The target is a response regulatory domain-containing protein from Sphingobacteriaceae. The site on it combines the largely hydrophobic face of one helix with a neighbouring loop and the start of a second helix, where backbone groups are open to hydrogen bonding.

The target sequence: MAKRVLIVDDNELMIEVMTYILLGNGYEVAALSRIHEIFKIIKACRPDLVILDIADKSMDGRELCRLIKLNRATKNLRVIVCSENEEMEPLTSQKGAPDDVLHKPFGMNSLIRKVELQLAA

The starting binder, a 120-residue nanobody: QLQLVESGGGLVQAGGSLRLSCTASGRTFIMGWFRQGPGKEREFVARIIVGSGATYYADSVKGRFTISRDNAKNTLYLQMNSLKSEDTAVYYCAAVTIDDSPDNLFTLSWGKGTRVTVSS

Folding the sequences together gives this model.
Amino acid sequence: MAKRVLIVDDNELMIEVMTYILLGNGYEVAALSRIHEIFKIIKACRPDLVILDIADKSMDGRELCRLIKLNRATKNLRVIVCSENEEMEPLTSQKGAPDDVLHKPFGMNSLIRKVELQLAA
Amino acid sequence: QLQLVESGGGLVQAGGSLRLSCTASGRTFIMGWFRQGPGKEREFVARIIVGSGATYYADSVKGRFTISRDNAKNTLYLQMNSLKSEDTAVYYCAAVTIDDSPDNLFTLSWGKGTRVTVSS
């Protein structure tokens, strides 16, 4: 069965780009541009991985990832966060940390490689 | 760095028409228009995939706005017809480029915007 990736991105142009690339690499893709429905959509589509690319002033992707990881229903869901900020310490050492980070700017090969890594059996 | 320069904004009466332009300094993969009305979040308007010419519109503008592109001039257009007061906004051109680096980096670029005011 094809693995399913949920893209959460507040820019419709970036959704189009990432969907094109991931579909071309054999994944099923769902997308969401508004974060308030995320838990409902996760429950409905049951993704294997979520990519969070959020620039919303009200919540960044790391905060949303923390909510996912601390929720009993979604705590085992794999999460990649896209970030422009570099940290001196790995985010994975913190409670509620994402499984990986895509540092902006990123490209097609980095996207594919990190998705494959998280979805490897 | 890609530069995007919008023009064509102004004051227009409701029911009127206006054409926005956006000139890009280089090649793009996808281009689009967004807008931000008074007290509102920036919202998607329309986009065009440069290679295929495939278009997509927000429901609020479908049938009234037409996105198009002149490939020779690297210029994106938005033809806005049957304008309404709720179309009053700063309109932003946006584009994604994919570079020639080994990673084929995505870059999202924004113009500075052009103001459209629709009066009754």

Every structure and binding outcome here was predicted computationally, and none was measured. Residues are numbered sequentially along each chain, not by an antibody scheme.

In the starting model, binder Phe29, Ile30, Phe34 and Val96 covered target Leu13, Val17 and Tyr20 on the first helix, while binder Arg47 formed a salt bridge with target Glu16. Binder residues 102 to 106, in the CDR3 loop, ran alongside target Pro105 to Ser110. Each step below was made on, and compared with, the best design up to that point, called the parent sequence.

The binding prediction for the first step, p.Ile30Val/p.Leu108Thr, was a gain. The shorter Val30 kept target Leu13 but let go of Glu16, which binder Ile49 now touched. Thr108 traded leucine's packing against target Asn11 and Met14 for a hydrogen bond to Asn11, a natural partner for a hydroxyl. Either edit could have been responsible, and both were carried forward.

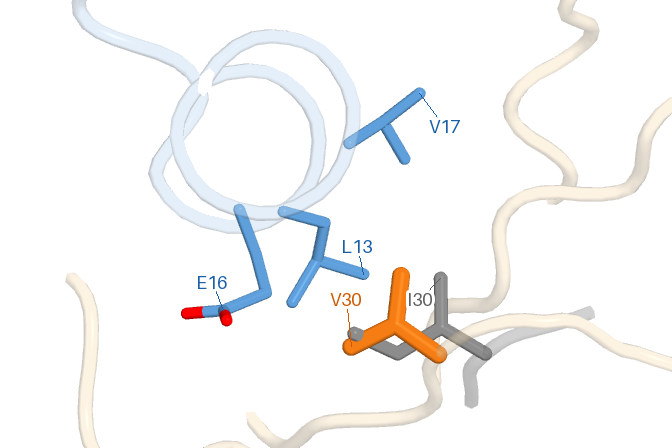
Binder p.Ile30Val, with the old side chain in gray, the new one in orange, and target Leu13, Glu16 and Val17 in blue. The close-ups each come from a single predicted structure, whose polar contacts are dashed; the text follows the consensus of the predictions, so the two can differ.

When binding was modelled for p.Asp103Asn/p.Thr108Ser, the result was a loss relative to the parent sequence. Ser108 preserved the hydrogen bond to target Asn11. Asn103, however, lost aspartate's backbone bonds to target Met108 and Asn109, and its binder neighbours Pro102 and Asn104 lost backbone bonds too. That pointed to the removal of the charge at 103 as the likelier cause. Neither edit was kept.

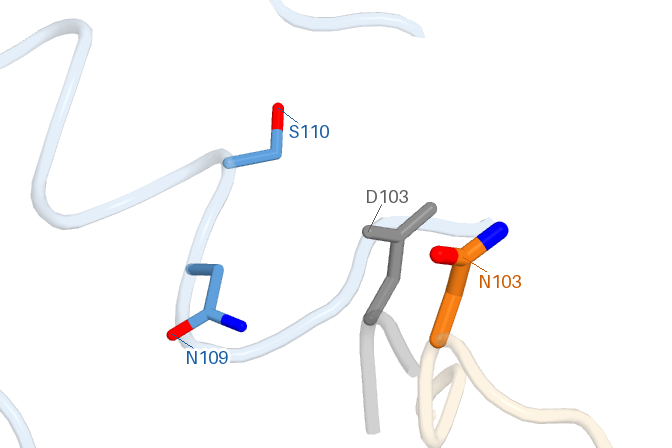
Binder p.Asp103Asn beside target Asn109 and Ser110.

Modelling p.Ile49Asn/p.Thr108Leu suggested better binding. Asn49 stayed against target Glu16 and added a hydrogen bond to it, something an amide can offer a carboxylate and isoleucine cannot. The restored Leu108 gave up the bond to target Asn11 and only grazed that residue and Leu13. Elsewhere, binder Asn104 bonded to target Asn109, and binder Phe106 reached target Leu111. The pair was kept, so the parent sequence now differed from the start by Val30 and Asn49.

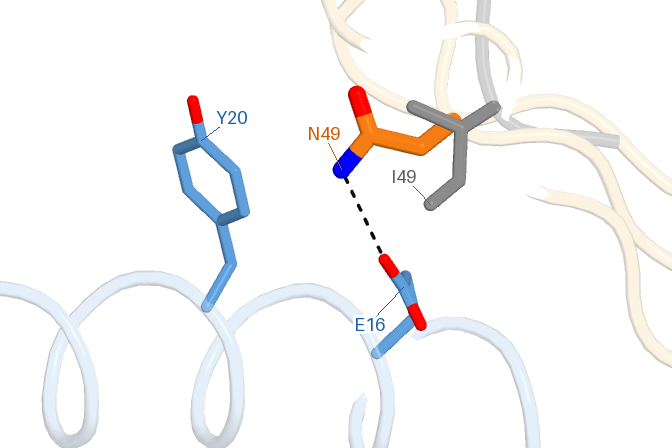
Binder p.Ile49Asn with target Glu16 and Tyr20.

The computed call for p.Arg47Glu/p.Asp103Ile was a large loss. Arg47 had formed salt bridges with target Glu12 and Glu16, and Asp103 had hydrogen-bonded along target Gly107 to Ser110. The variant could not be placed reliably, so its contacts were unknown. Plausibly, glutamate was repelled by the acidic pair, while isoleucine could not replace aspartate's polar bonds.

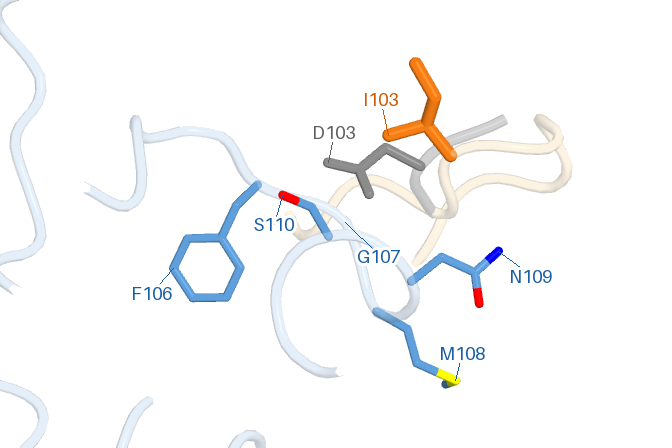
Binder p.Asp103Ile against target Phe106 through Ser110.

For p.Phe29Trp/p.Phe106Val, predicted binding came out about level with the parent sequence. Trp29 kept target Val17 and Tyr20 and extended to Ile21. Binder Phe106 had filled a hydrophobic pocket lined by target Met14, Val17, Ile21, Phe106, Met108 and Leu111. Valine touched only Phe106 and Met108 there, but retained the backbone bond to target Phe106. A tie can hide opposing effects, and neither edit was adopted at this step.

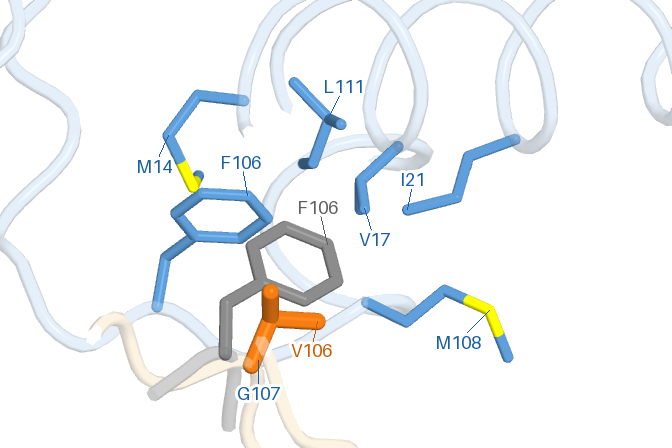
Binder p.Phe106Val among target Met14, Val17, Ile21, Phe106, Met108 and Leu111.

The model suggested essentially unchanged binding for p.Asn104Gly. Removing the side chain cost the packing against target Met108 and the hydrogen bond to Asn109, but the backbone bond to Met108 survived. This position seemed to contribute mainly through its main chain. The parent sequence kept Asn104.

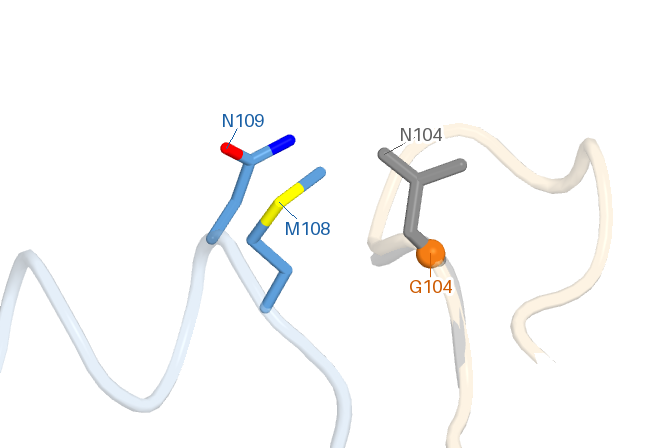
Binder p.Asn104Gly next to target Met108 and Asn109.

The prediction for p.Asp103Ile/p.Asn104Tyr was a large loss of binding. The two original residues had fastened CDR3 to target Gly107 through Ser110, and with both replaced, no trustworthy arrangement of the complex emerged. Since the Asn104 side chain had looked dispensable, suspicion fell on losing Asp103, although a bulky tyrosine could have done its own damage.

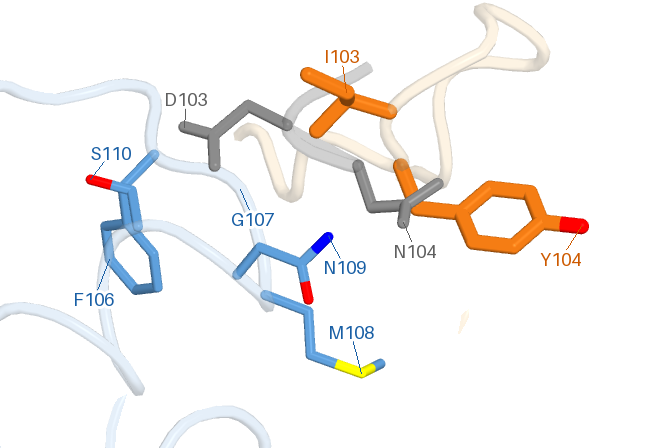
Binder p.Asp103Ile/p.Asn104Tyr along target Phe106 through Ser110.

Binding was next computed for p.Phe29Val/p.Phe106Met, and the result was rough parity. Val29 lost target Tyr20 and scarcely reached Val17. The flexible, nonpolar Met106 held target Val17, Phe106 and Gly107, along with the backbone bond, while binder Val30 picked up target Val17. Neither aromatic ring appeared indispensable, but the parent sequence stayed as it was.

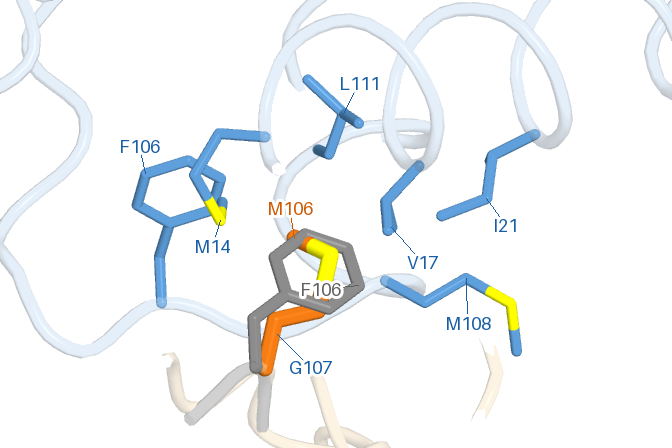
Binder p.Phe106Met with target Met14, Val17, Ile21, Phe106, Gly107 and Met108.

Modelling p.Val96Ile suggested about the same binding. Sitting at the base of CDR3, isoleucine kept valine's contacts with target Leu13 and Val17 and added Met14. The hydrophobic patch apparently had room for another carbon without rewarding it, and the edit was left behind.

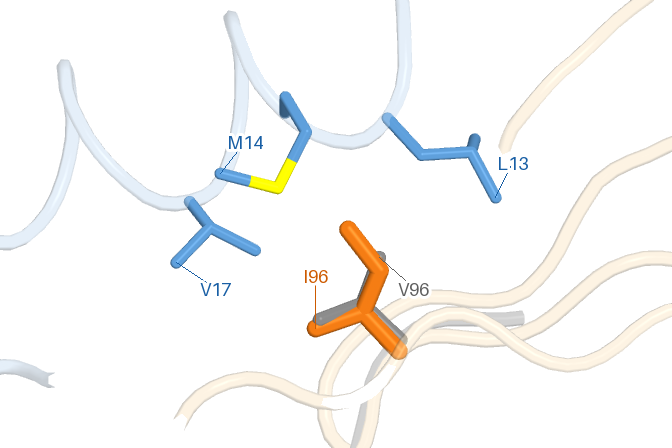
Binder p.Val96Ile facing target Leu13, Met14 and Val17.

The computed call for p.Asp103Ala was a loss. Alanine only brushed target Gly107 and Met108, and the backbone bonds from binder Pro102 and Asn104 disappeared along with aspartate's own. This single edit showed that Asp103 mattered in this parent sequence. A likely reason is that a carboxylate suits the start of a helix, where backbone NH groups lack partners, and that this grip held the adjoining binder loop in place.

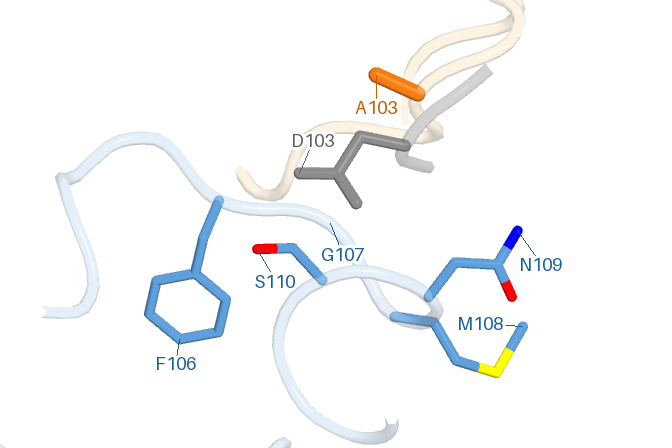
Binder p.Asp103Ala beside target Phe106 through Ser110.

With p.Asp103Val, modelled binding fell far below that of the parent sequence. Valine retained a backbone bond to target Met108 but none of the bonds to Gly107, Asn109 or Ser110, and binder Phe106 slipped away from target Leu111. The contacts did not explain why the loss was larger than with alanine, though a branched, greasy side chain may sit especially badly against polar backbone.

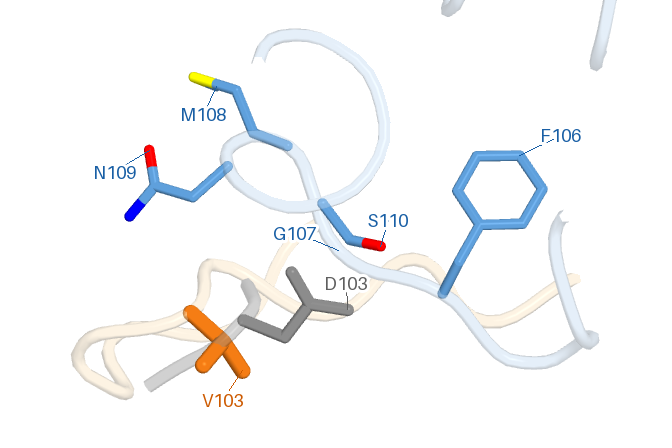
Binder p.Asp103Val near target Phe106 through Ser110.

The model suggested much poorer binding for p.Leu105His/p.Phe106Asp. Binder Leu105 had rested against target Pro105 and Phe106, and binder Phe106 had occupied the pocket. The variant gave no dependable structure to inspect. Burying a charge among nonpolar side chains is costly, which made Asp106 a reasonable suspect, but histidine's share could not be separated.

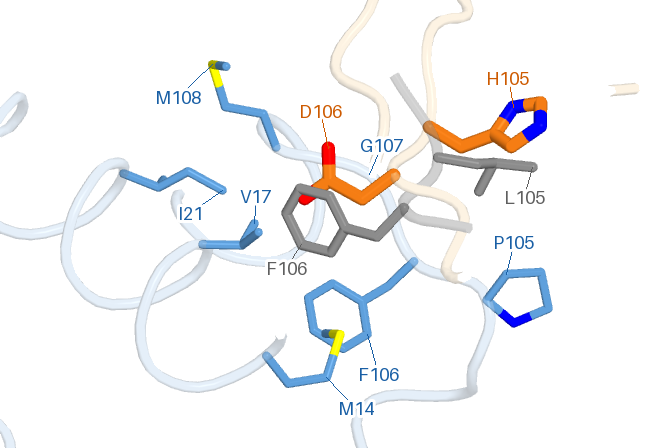
Binder p.Leu105His/p.Phe106Asp with target Met14, Val17, Ile21 and Pro105 through Met108.

The binding prediction for p.Phe29Tyr/p.Pro102Ser was no real change. Tyr29 made no lasting contact where phenylalanine had met target Val17 and Tyr20, and binder Val30 again took up Val17, perhaps compensating. Ser102 made the same backbone bond to target Asn109 as proline had, so that bond did not seem to need the ring. Both edits were set aside.

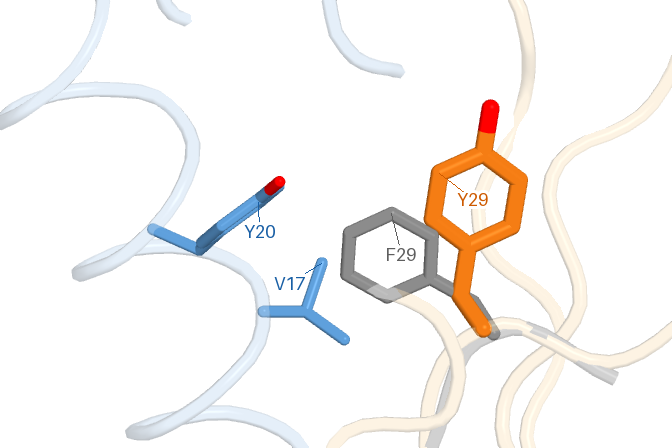
Binder p.Phe29Tyr with target Val17 and Tyr20.

When binding was modelled for p.Phe106Trp, the result was a large loss. Tryptophan touched everything phenylalanine had, plus target Met18, but the backbone bond to target Phe106 was gone, as was the bond from binder Asn104 to target Asn109. The larger ring may have fitted only by pushing the two main chains out of alignment, a cost that extra packing did not repay.

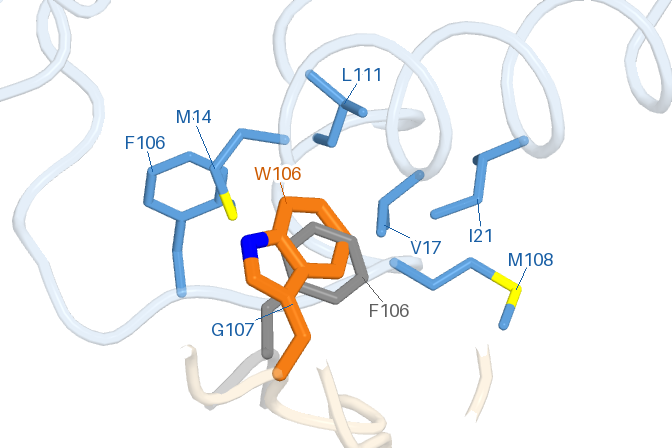
Binder p.Phe106Trp among target Met14, Val17, Ile21, Phe106, Met108 and Leu111.

Modelling p.Ala94Met/p.Asp103His suggested far poorer binding. Binder Ala94, just ahead of CDR3, had made only glancing contact with target Leu13, whereas Asp103 had anchored the loop. The new complex was too uncertain to read. Histidine lacks aspartate's negative charge and methionine might have crowded its surroundings, but neither was tried alone.

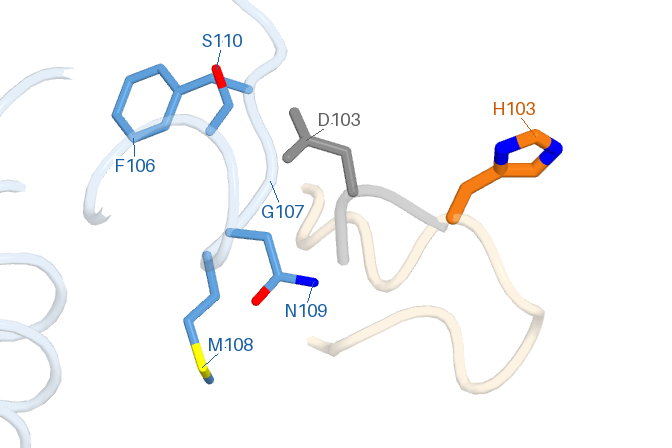
Binder p.Asp103His against target Phe106 through Ser110.

The computed call for p.Asp103Thr/p.Leu105Tyr was a large loss. Tyr105 lay against target Pro105 and Phe106 just as leucine had. Thr103 merely skimmed target Gly107 and Met108, and binder Pro102 and Asn104 lost their backbone bonds. The resemblance to the alanine variant suggested that a hydroxyl could not stand in for the carboxylate.

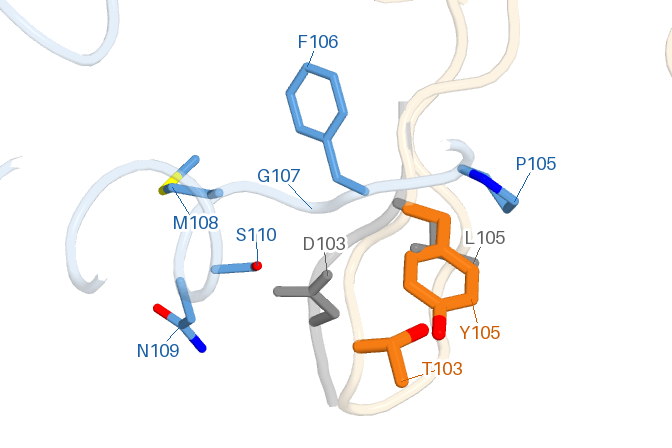
Binder p.Asp103Thr/p.Leu105Tyr along target Pro105 through Ser110.

For p.Phe106Val on its own, predicted binding showed a gain over the parent sequence, and the edit was carried forward. Valine kept the backbone bond to target Phe106 while narrowing its packing to that residue and Val17. Binder Phe29, Phe34 and Ile98 gained contacts with target Glu16, Asn11 and Val17 respectively, although Asp103 lost its bonds to target Gly107, Asn109 and Ser110.

The smaller side chain may have let the binder settle against the first helix, but this mixed exchange did not fully explain the gain. The same edit had only tied when paired with p.Phe29Trp, which implied that Trp29 had offset its benefit.

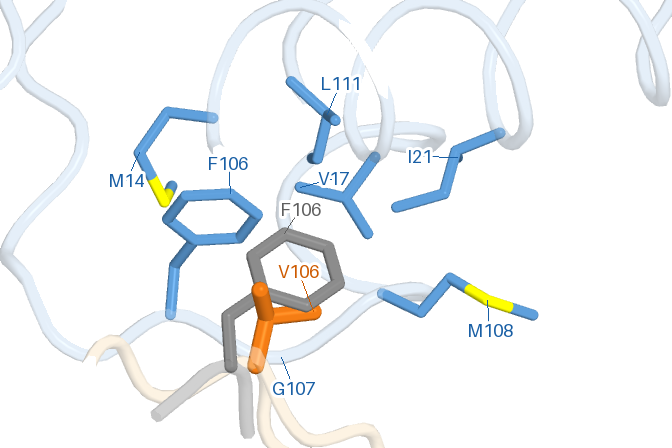
Binder p.Phe106Val with target Met14, Val17, Ile21, Phe106, Met108 and Leu111.

The model suggested about unchanged binding for p.Asn49Ile/p.Pro102Ser. Ile49 replaced the hydrogen bond to target Glu16 with simple packing, while Ser102 made a backbone bond to target Asn109, which proline now hardly touched. The two changes may have balanced, or both may have mattered little. Neither was kept.

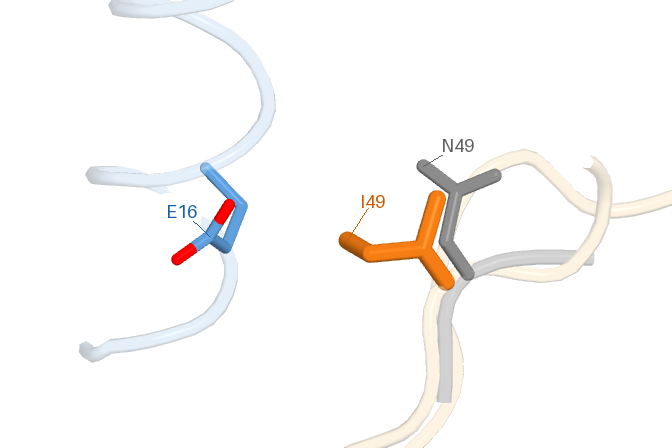
Binder p.Asn49Ile beside target Glu16.

The best design of the series was therefore p.Ile30Val/p.Ile49Asn/p.Phe106Val. It ranked far above the start in predicted binding, and its interface was modelled with confidence.

Its sequence: QLQLVESGGGLVQAGGSLRLSCTASGRTFVMGWFRQGPGKEREFVARINVGSGATYYADSVKGRFTISRDNAKNTLYLQMNSLKSEDTAVYYCAAVTIDDSPDNLVTLSWGKGTRVTVSS

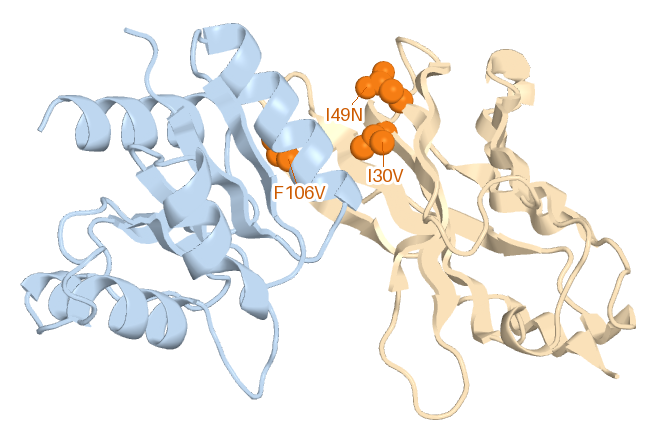
The whole final complex, with the target in pale blue, the binder in pale orange and the side chains that differ from the start as orange spheres.

Against this target, the predictions favored a binder that paired its CDR3 backbone with the target's: binder 103 and 104 with target Met108, and binder 106 with target Phe106. Position 106 did best with a compact hydrophobic side chain. Valine beat phenylalanine, methionine was tolerated in a double edit, and tryptophan was heavily penalized, as was a pair that put aspartate there. At 103 the predictions favored aspartate. Every variant replacing it fared worse, although all were made before Val106 loosened its hydrogen bonds.

Over the first helix, the favored design placed nonpolar side chains at binder 29, 30, 34, 96 and 98 to cover target Leu13, Val17 and Tyr20, with binder Leu108 on target Met14. Binder Leu105 covered target Pro105 and Phe106 in the adjoining loop. At the acidic edge, binder Phe44 lay against target Glu12, while Arg47 and Asn49 gave target Glu16 a positive charge and a hydrogen bond donor, though the value of neither was isolated. Binder 29, 96, 102 and 104 tolerated some variation. The changes the predictions argued against were removing Asp103, overfilling the pocket at 106 and, on the weaker evidence of paired edits, putting a negative charge into that pocket or opposite the target's glutamates.